# Changes to an antibody Fv against acyl carrier protein

The antibody covered a mostly helical surface of a Bacillota acyl carrier protein, where exposed hydrophobic side chains lay beside lysines and aspartates. All structures and binding outcomes here were computed, not measured.

Target: MLAKLKEIIASIMKIDVSGITEASRLKEDLKADSLDKINMLMALEEAYDIEMDEDEALAFKTVGDVVEYLAKEL

Starting Fv: VH: EVKLVESGGGLVQPGGSLKLSCATSGFTFSEYGMYWVRQNSEKRLEWVAFIYYNGKLKFYADIVKGRFTISRDNAKNTLYLQMSRLKSEDTAMYYCTRAVNKRELLENPDGNPDDWGQGTLVTVSA VL: DIQMTQTTSSLSASLGDRVTISCRASQDISNFLNWYQQKPDGTVKLLIFYASKLVSGVPSRFSGSGSGTDYSLTISNLEQEDIATYFCQQDFSFPLTFGGGTKLEIL

In silico complex, binder last:
């Protein structure tokens, strides 16, 4: 699950994802601006064929938050 | 050349409704998210709403949530803002803007920056 | 919500001057800061993104600097066409927020 999430992050952000952990913060550590975060979350929606609530999409702070959300949806 | 033309503004009473349009050309509209931004008489700028390129994700400023609906018609290259239960505080010049990925500007420096339309004026007055 | 503050609402300067416009964020925005120029006719253009990156076609006399909560826009060798209001805007998190603007006038 984390490995697939890192692939999506790499494709959207075009950064080295080797150091990313569940503790990594989307904004502060990955340097994702508002549009980057939206693009990553929509790529997750497509990859896992899920529908995200907009408030939940905005509330994610870390990579671990995303992993936890995906674990609930599966 | 990127072109954004807002329309549909006008004078309306409190509690009224208006639907704004933003006609676009010069780029592939269906590939970009869009914003509405407004500027009041004191010249303060306020983000109003966002819509994702496929229309599946929408965000609103708290002050307009539940009253405004952003939408798009990708076949017509047009962005919309349906405004309901209008208040005097909603009086502003309304601009549509293209949400351009700033990483794209770094990779392609000749790419289009985010452009704004000329605006359409909404006046809410008794 | 992240508040953006431009404490100087109006500046007057002469042609050829160097001016600096300040912008402060209520929290660290990690250089996700844009500078917009609004001309007197209402036309709005992006000048600078990521705090310091100049948009293609913007004159090199414009520059941006800062980090964390404190950011600046500098205009060197001021020209007549630089008469405008300048807004900072954070792109760190929704809601996207703008500073109150700094109106630049030529004496």
């Amino acid at each position: 699950m984390l490995a697939k999430l890192k692939e999506i992050i790499a494709s959207i952000m075009k950064i080295d994802v080797s150091g990313i952990t569940e503790a990594s913060r989307l904004k502060e550590d990955l340097k994702a601006d508002s549009l980057d975060k939206i693009n990553m979350l929509m790529a997750l929606e497509e990859a896992y064929d899920i529908e995200m609530d907009e408030d939940e999409a905005l509330a994610f702070k870390t990579v671990g938050d995303v992993v936890e959300y995906l674990a609930k949806e599966l | 050349e990127v072109k954004l033309v807002e329309s549909g503004g006008g004078l309306v009473q409190p509690g009224g409704s208006l639907k704004l349009s933003c006609a676009t050309s010069g780029f592939t509209f269906s590939e970009y998210g869009m914003y509405w931004v407004r500027q009041n008489s004191e010249k303060r700028l306020e983000w109003v709403a966002f819509i994702y390129y496929n229309g599946k994700l929408k965000f609103y400023a708290d002050i307009v949530k539940g009253r405004f609906t952003i939408s798009r018609d990708n076949a017509k290259n047009t962005l919309y803002l349906q405004m309901s239960r209008l208040k005097s505080e909603d009086t502003a010049m309304y601009y549509c803007t293209r949400a351009v990925n700033k990483r794209e500007l770094l990779e392609n420096p000749d790419g289009n920056p985010d452009d704004w339309g000329q605006g359409t004026l909404v006046t809410v007055s008794a | 919500d992240i508040q953006m503050t431009q404490t100087t609402s109006s500046l007057s300067a002469s042609l050829g001057d160097r001016v600096t416009i300040s912008c402060r964020a209520s929290q660290d925005i990690s250089n996700f800061l844009n500078w917009y120029q609004q001309k007197p006719d209402g036309t709005v253009k992006l000048l600078i993104f990521y705090a310091s990156k100049l948009v293609s076609g913007v004159p090199s006399r414009f520059s941006g600097s800062g980090s964390g909560t404190d950011y600046s826009l500098t205009i060197s060798n001021l020209e007549q066409e630089d008469i405008a209001t300048y807004f900072c805007q954070q792109d760190f998190s929704f809601p996207l927020t703008f500073g109150g603007g700094t109106k630049l006038e030529i004496l």

Numbering is sequential along each chain. Binder residues carry VH or VL, and unprefixed residues belong to the target. Each mutant was compared with the baseline, the best design up to that point.

## Aspartate in place of VH Glu104, leucine in place of VH Gly111 and VL Phe32, tryptophan in place of VL Phe92

Neither VH residue had a steady contact. VL Phe32 lay against Lys31, Ala32 and Asp33, while VL Phe92 touched Lys27 and hydrogen-bonded to Ser34 through its backbone. The predicted effect on binding was strongly positive, and this mutant became the baseline.

VL Trp92 reached Leu26, Lys27, Ala32 and Lys37, its backbone now bonding to Lys37. VH Asp104 formed a salt bridge with Lys14, VL Leu32 gave up Ala32, and VH Leu111 made no steady contact. The broader ring and new charge pair probably helped, though neither was isolated.

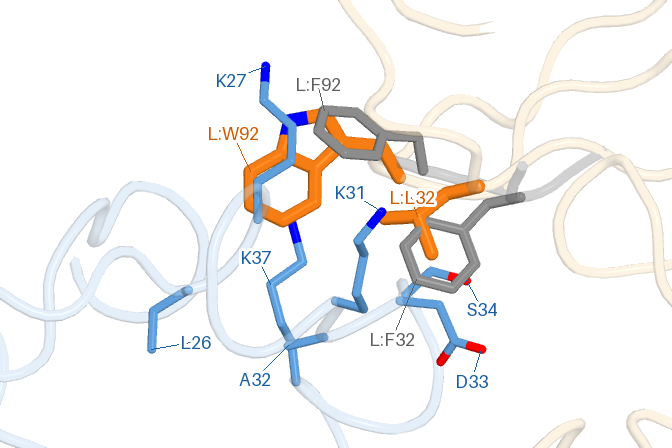
Tryptophan at VL 92 and leucine at VL 32 (old side chains gray, new orange) near target Lys27, Ala32 and Lys37 (blue). These views use one predicted model apiece and draw its polar contacts as dashes; the text counts only contacts that most of the models share.

## Phenylalanine in place of VH Met34, asparagine in place of VL Lys53

Neither original residue consistently touched the target. If these changes were made, binding would probably be improved, so both joined the baseline.

The replacements also lacked steady contacts, but VL Tyr50 gained packing and a hydrogen bond with Asp33. The benefit may have been indirect, through loop positioning.

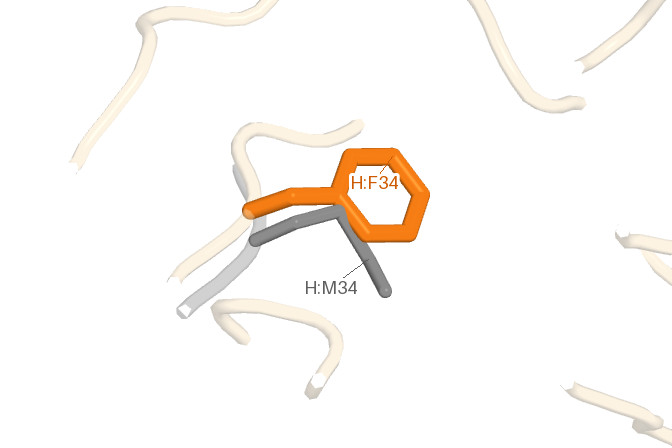
Phenylalanine at VH 34, with no target residue close enough to draw.

## Histidine in place of VH Phe59, asparagine in place of VH Arg103

VH Phe59 covered Ile38, Glu54 and Leu58. VH Arg103 touched Met13, paired with Asp36 and hydrogen-bonded to the Lys31 backbone. The changes were expected to lower affinity sharply.

VH His59 bonded to Glu54 but left both hydrophobic partners, and VH Asn103 only grazed Met13 and Asp36. Lost nonpolar cover and the missing salt bridge were plausible causes.

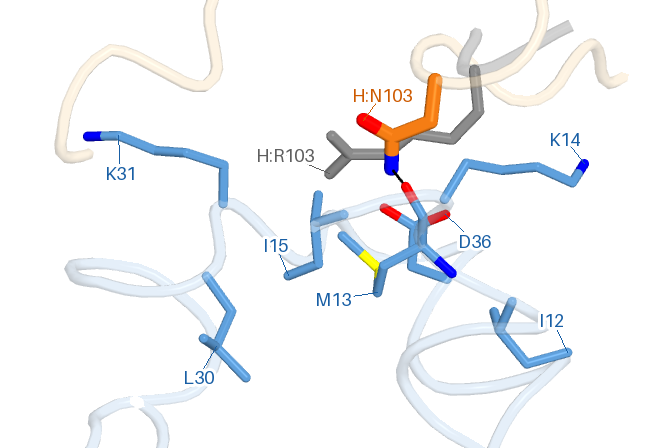
Asparagine at VH 103, with Met13, Lys31 and Asp36.

## Isoleucine in place of VH Ala99 and VL Leu32

VH Ala99 grazed Leu35, and VL Leu32 rested on Lys31 and Asp33. In the model, the pair seemed to diminish affinity.

VH Ile99 gained nothing, while VL Ile32 lost Lys31 and VH Phe50 lost Leu35. Branching near the backbone may have fitted poorly at either site.

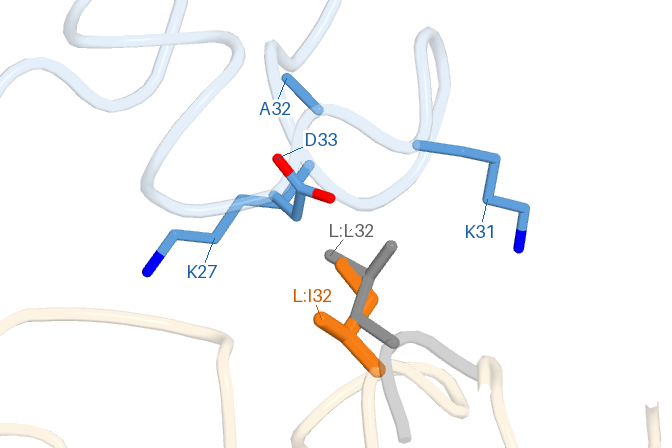
Isoleucine at VL 32, with Lys31 and Asp33.

## Phenylalanine in place of VH Tyr35, lysine in place of VL Phe94

VH Tyr35 brushed Ser34, and VL Phe94 covered Ser34 and Ile38. After the changes, predicted affinity was much lower.

VH Phe35 had no steady contact, and VL Lys94 merely skimmed Leu58. A flexible, charged chain was probably poor cover for hydrophobic Ile38.

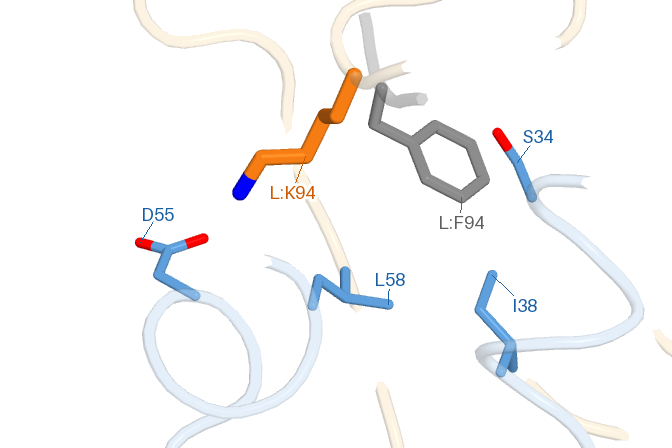
Lysine at VL 94, with Ser34, Ile38 and Leu58.

## Leucine in place of VH Lys56, tryptophan in place of VL Leu32

VH Lys56 scarcely reached Met42, while VL Leu32 touched Lys31 and Asp33. The computed effect on binding was strongly negative.

The complex could not be placed reliably, so contacts offered no explanation. Crowding by the tryptophan was one possibility.

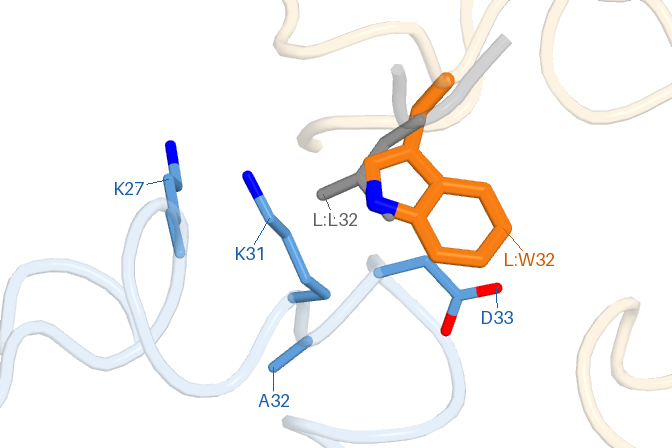
Tryptophan at VL 32, with Lys31, Ala32 and Asp33.

## Leucine in place of VH Tyr52, tyrosine in place of VH Leu57, isoleucine in place of VH Ala99, phenylalanine in place of VL Trp92

VH Tyr52 and VH Leu57 shared Ile38 and Met42. The former also bonded to Asn39, and the latter touched Leu41 and Glu54. VH Ala99 grazed Leu35, and VL Trp92 spanned Leu26, Lys27, Ala32 and Lys37. With these changes, binding would probably be compromised.

VH Tyr57 gained a hydrogen bond to Glu45, but VH Leu52 lost Asn39 and VL Phe92 kept only Lys27. The losses apparently outweighed the gains.

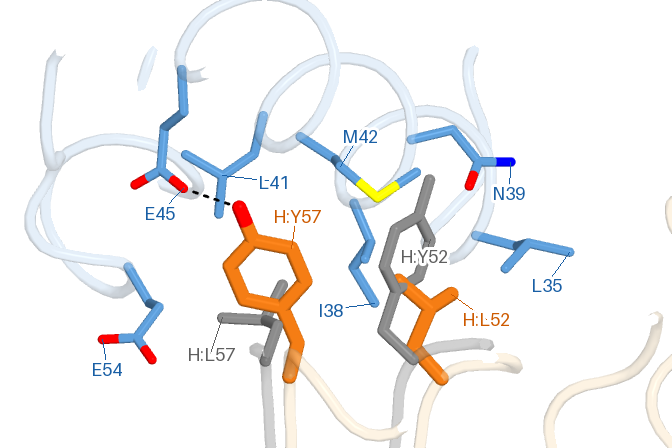
Tyrosine at VH 57 and leucine at VH 52, with Asn39, Met42 and Glu45.

## Lysine in place of VH Arg103, glutamate in place of VL Asp91

VH Arg103 engaged Met13, Lys31 and Asp36. VL Asp91 hydrogen-bonded to Ser34, near the like charge of Asp33. The changes were expected to leave affinity about intact, and the baseline was kept.

VH Lys103 retained arginine's contacts, salt bridge included, and VL Glu91 kept the backbone bond to Ser34. Conserved charges likely explained the tolerance.

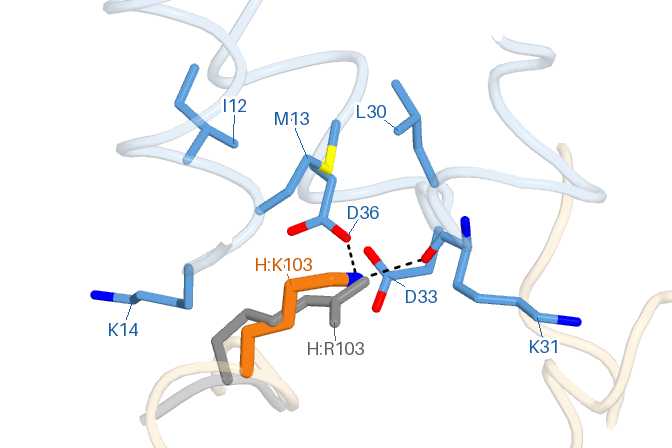
Lysine at VH 103, with Met13, Lys31 and Asp36.

## Isoleucine in place of VH Leu57, tyrosine in place of VL Leu96

VH Leu57 touched Ile38, Leu41, Met42 and Glu54, while VL Leu96 brushed Ser34. The pair seemed to diminish modelled affinity greatly.

VH Ile57 lost Leu41, VL Tyr96 settled against Ser34, and VL Asp28 and VL Ser30 lost contacts with Lys27. The added ring may have shifted VL.

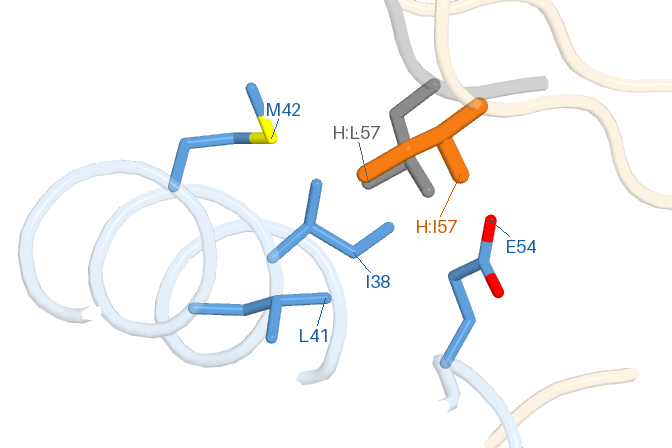
Isoleucine at VH 57, with Ile38, Leu41 and Met42.

## Tyrosine in place of VH Phe50, leucine in place of VH Phe59 and VL Asp28, alanine in place of VL Phe94

The phenylalanines all touched Ile38, and the VL Asp28 backbone bonded to Lys27. After the changes, predicted affinity was far lower.

VH Tyr50 kept its packing, but VH Leu59 lost Glu54, VL Leu28 disengaged and VL Ala94 left Ile38. Thinner packing probably contributed.

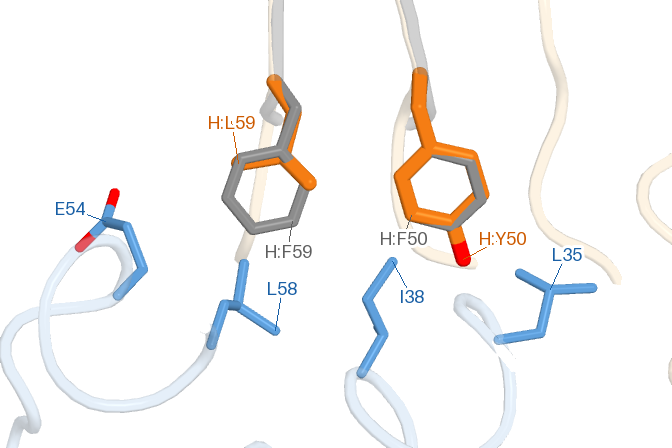
Leucine at VH 59 and tyrosine at VH 50, with Leu35, Ile38 and Glu54.

## Lysine in place of VH Arg103, phenylalanine in place of VL Leu32

VH Arg103 held Met13, Lys31 and Asp36, and VL Leu32 met Lys31 and Asp33. The predicted effect on binding was strongly negative.

VL Phe32 regained Ala32, while VH Lys103 kept the salt bridge but lost Met13. Because lysine had been tolerated alongside VL Glu91, suspicion fell on the ring or the combination.

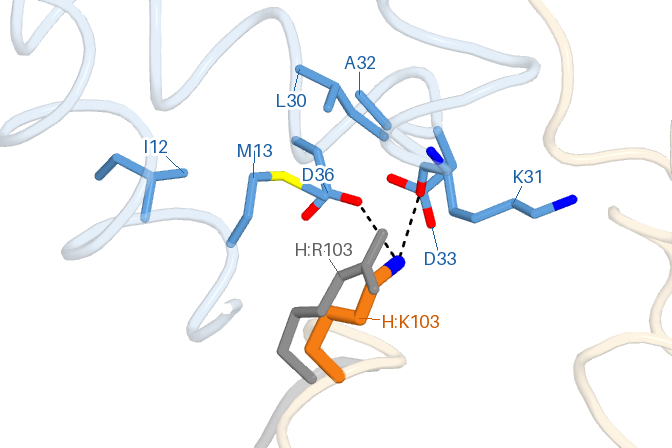
Lysine at VH 103, with Met13, Asp33 and Asp36.

## Methionine in place of VH Ala99, leucine in place of VH Arg103, tyrosine in place of VH Glu107, isoleucine in place of VL Leu32

In that order, the old residues grazed Leu35, paired with Asp36, touched Lys14, and rested on Lys31 and Asp33. The changes were expected to lower affinity severely.

No dependable binding geometry emerged. Removing charges that faced opposite charges may have mattered.

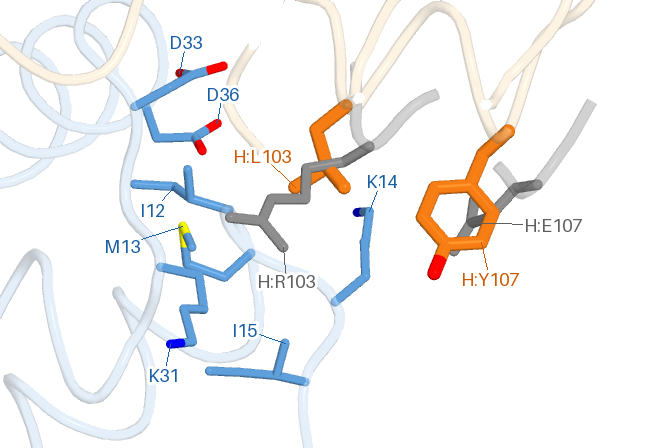
Leucine at VH 103 and tyrosine at VH 107, with Lys14 and Asp36.

## Phenylalanine in place of VH Tyr52 and VL Trp92, histidine in place of VH Tyr53, tyrosine in place of VH Lys102

VH Tyr52 bonded to Asn39, and VL Trp92 covered the patch around Leu26. VH Tyr53 lacked steady contact, and VH Lys102 skimmed Asp33. The set seemed to diminish predicted affinity greatly.

VH Tyr102 engaged Asp33, but the Asn39 bond and Lys14 salt bridge disappeared, and VL Phe92 reached only Lys27 and Glu28. Any of these losses could have contributed.

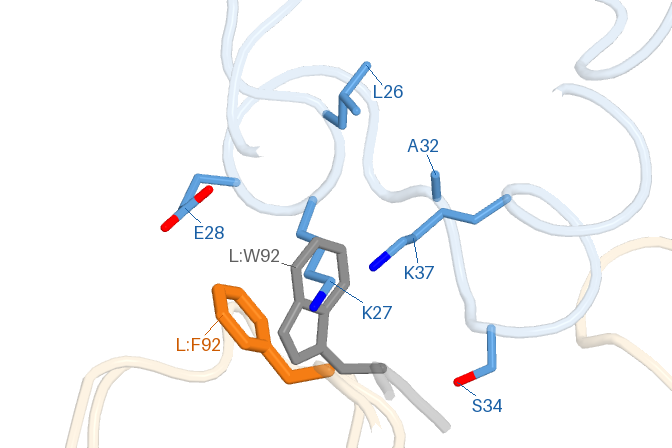
Phenylalanine at VL 92, with Leu26, Lys27 and Glu28.

## Isoleucine in place of VH Glu107, tyrosine in place of VL Trp92

VH Glu107 touched Lys14, and VL Trp92 spanned Leu26, Lys27, Ala32 and Lys37. If these changes were made, binding would probably be badly compromised.

VH Ile107 still met Lys14, without the complementary charge. VL Tyr92 bonded to Lys27 and Glu28 but lost tryptophan's other partners, suggesting that polar bonds could not replace broad packing.

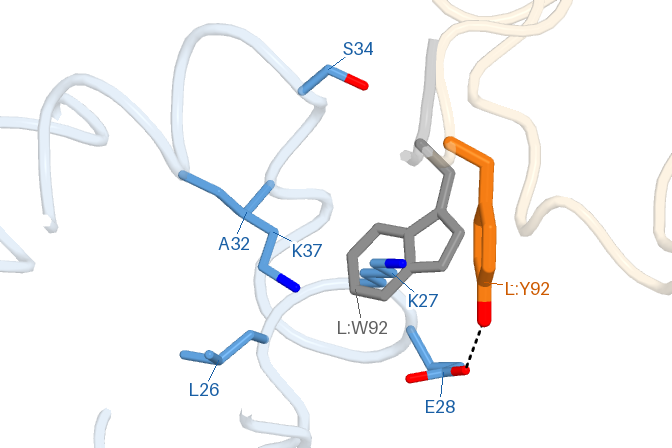
Tyrosine at VL 92, with Lys27, Glu28 and Lys37.

## Phenylalanine in place of VH Tyr52, valine in place of VH Leu57, glycine in place of VL Asp28, glutamate in place of VL Asp91

The old residues' partners included Asn39, Leu41, Lys27 and Ser34, respectively. After the changes, computed affinity was much lower.

VL Glu91 still bonded to Ser34, but VH Phe52 lacked the hydroxyl for Asn39, shorter VH Val57 missed Leu41, and VL Gly28 disengaged. Several small losses probably accumulated.

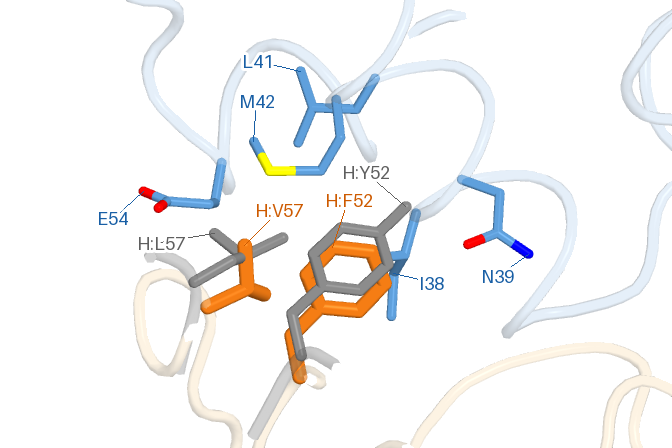
Valine at VH 57 and phenylalanine at VH 52, with Asn39, Leu41 and Met42.

## Tyrosine in place of VL Asp91, leucine in place of VL Phe94

VL Asp91 bonded to Ser34 beside Asp33, and VL Phe94 covered Ser34 and Ile38. The predicted effect on binding was strongly negative.

VL Tyr91 lay against Asp33 without the like charge, but both VL Leu94 and VH Leu57 lost Ile38. That lost packing likely outweighed any electrostatic relief.

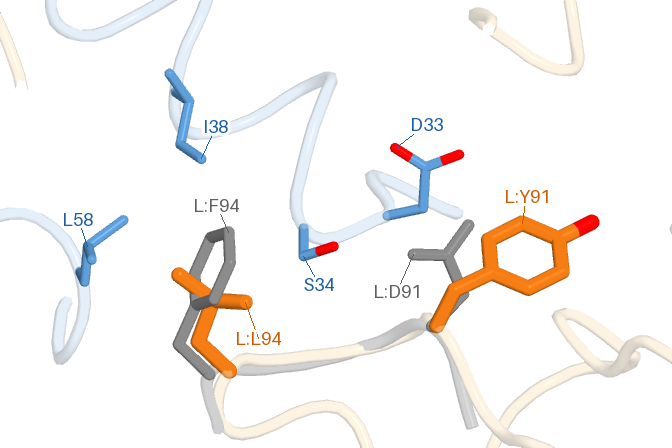
Tyrosine at VL 91 and leucine at VL 94, with Asp33, Ser34 and Ile38.

## The resulting design

The second mutant was best overall, carrying VH Phe34, VH Asp104, VH Leu111, VL Leu32, VL Asn53 and VL Trp92. Its predicted binding was far better than the starting Fv's, with moderate confidence in the interface.

Final Fv: VH: EVKLVESGGGLVQPGGSLKLSCATSGFTFSEYGFYWVRQNSEKRLEWVAFIYYNGKLKFYADIVKGRFTISRDNAKNTLYLQMSRLKSEDTAMYYCTRAVNKRDLLENPDLNPDDWGQGTLVTVSA VL: DIQMTQTTSSLSASLGDRVTISCRASQDISNLLNWYQQKPDGTVKLLIFYASNLVSGVPSRFSGSGSGTDYSLTISNLEQEDIATYFCQQDWSFPLTFGGGTKLEIL

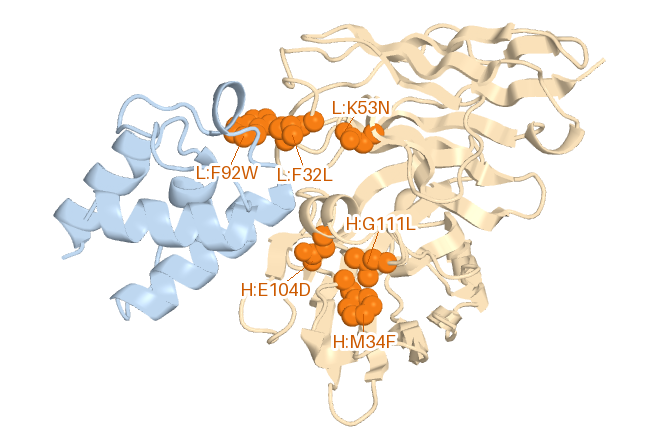
The final complex, with the target pale blue, the binder pale orange and changed side chains as orange spheres.

## What the predictions favored

Changes always came in groups, so preferences at single positions remained inferences. Around Ile38, the predictions favored aromatic rings at VH 50, VH 59 and VL 94, tyrosine at VH 52 to bond with Asn39, and leucine at VH 57 to reach Leu41. They also favored tryptophan at VL 92, spanning Leu26 and Lys37, with leucine at VL 32.

On the polar surface, they favored a long positive side chain at VH 103 facing Asp36, acidic residues at VH 104 and VH 107 near Lys14, and hydrogen bonds from VL Tyr50 to Asp33 and VL Asp91 to Ser34.

They argued against smaller rings at VL 92, aromatics or isoleucine at VL 32, uncharged residues at VH 103, and thinner cover over Ile38, even where new hydrogen bonds appeared in exchange.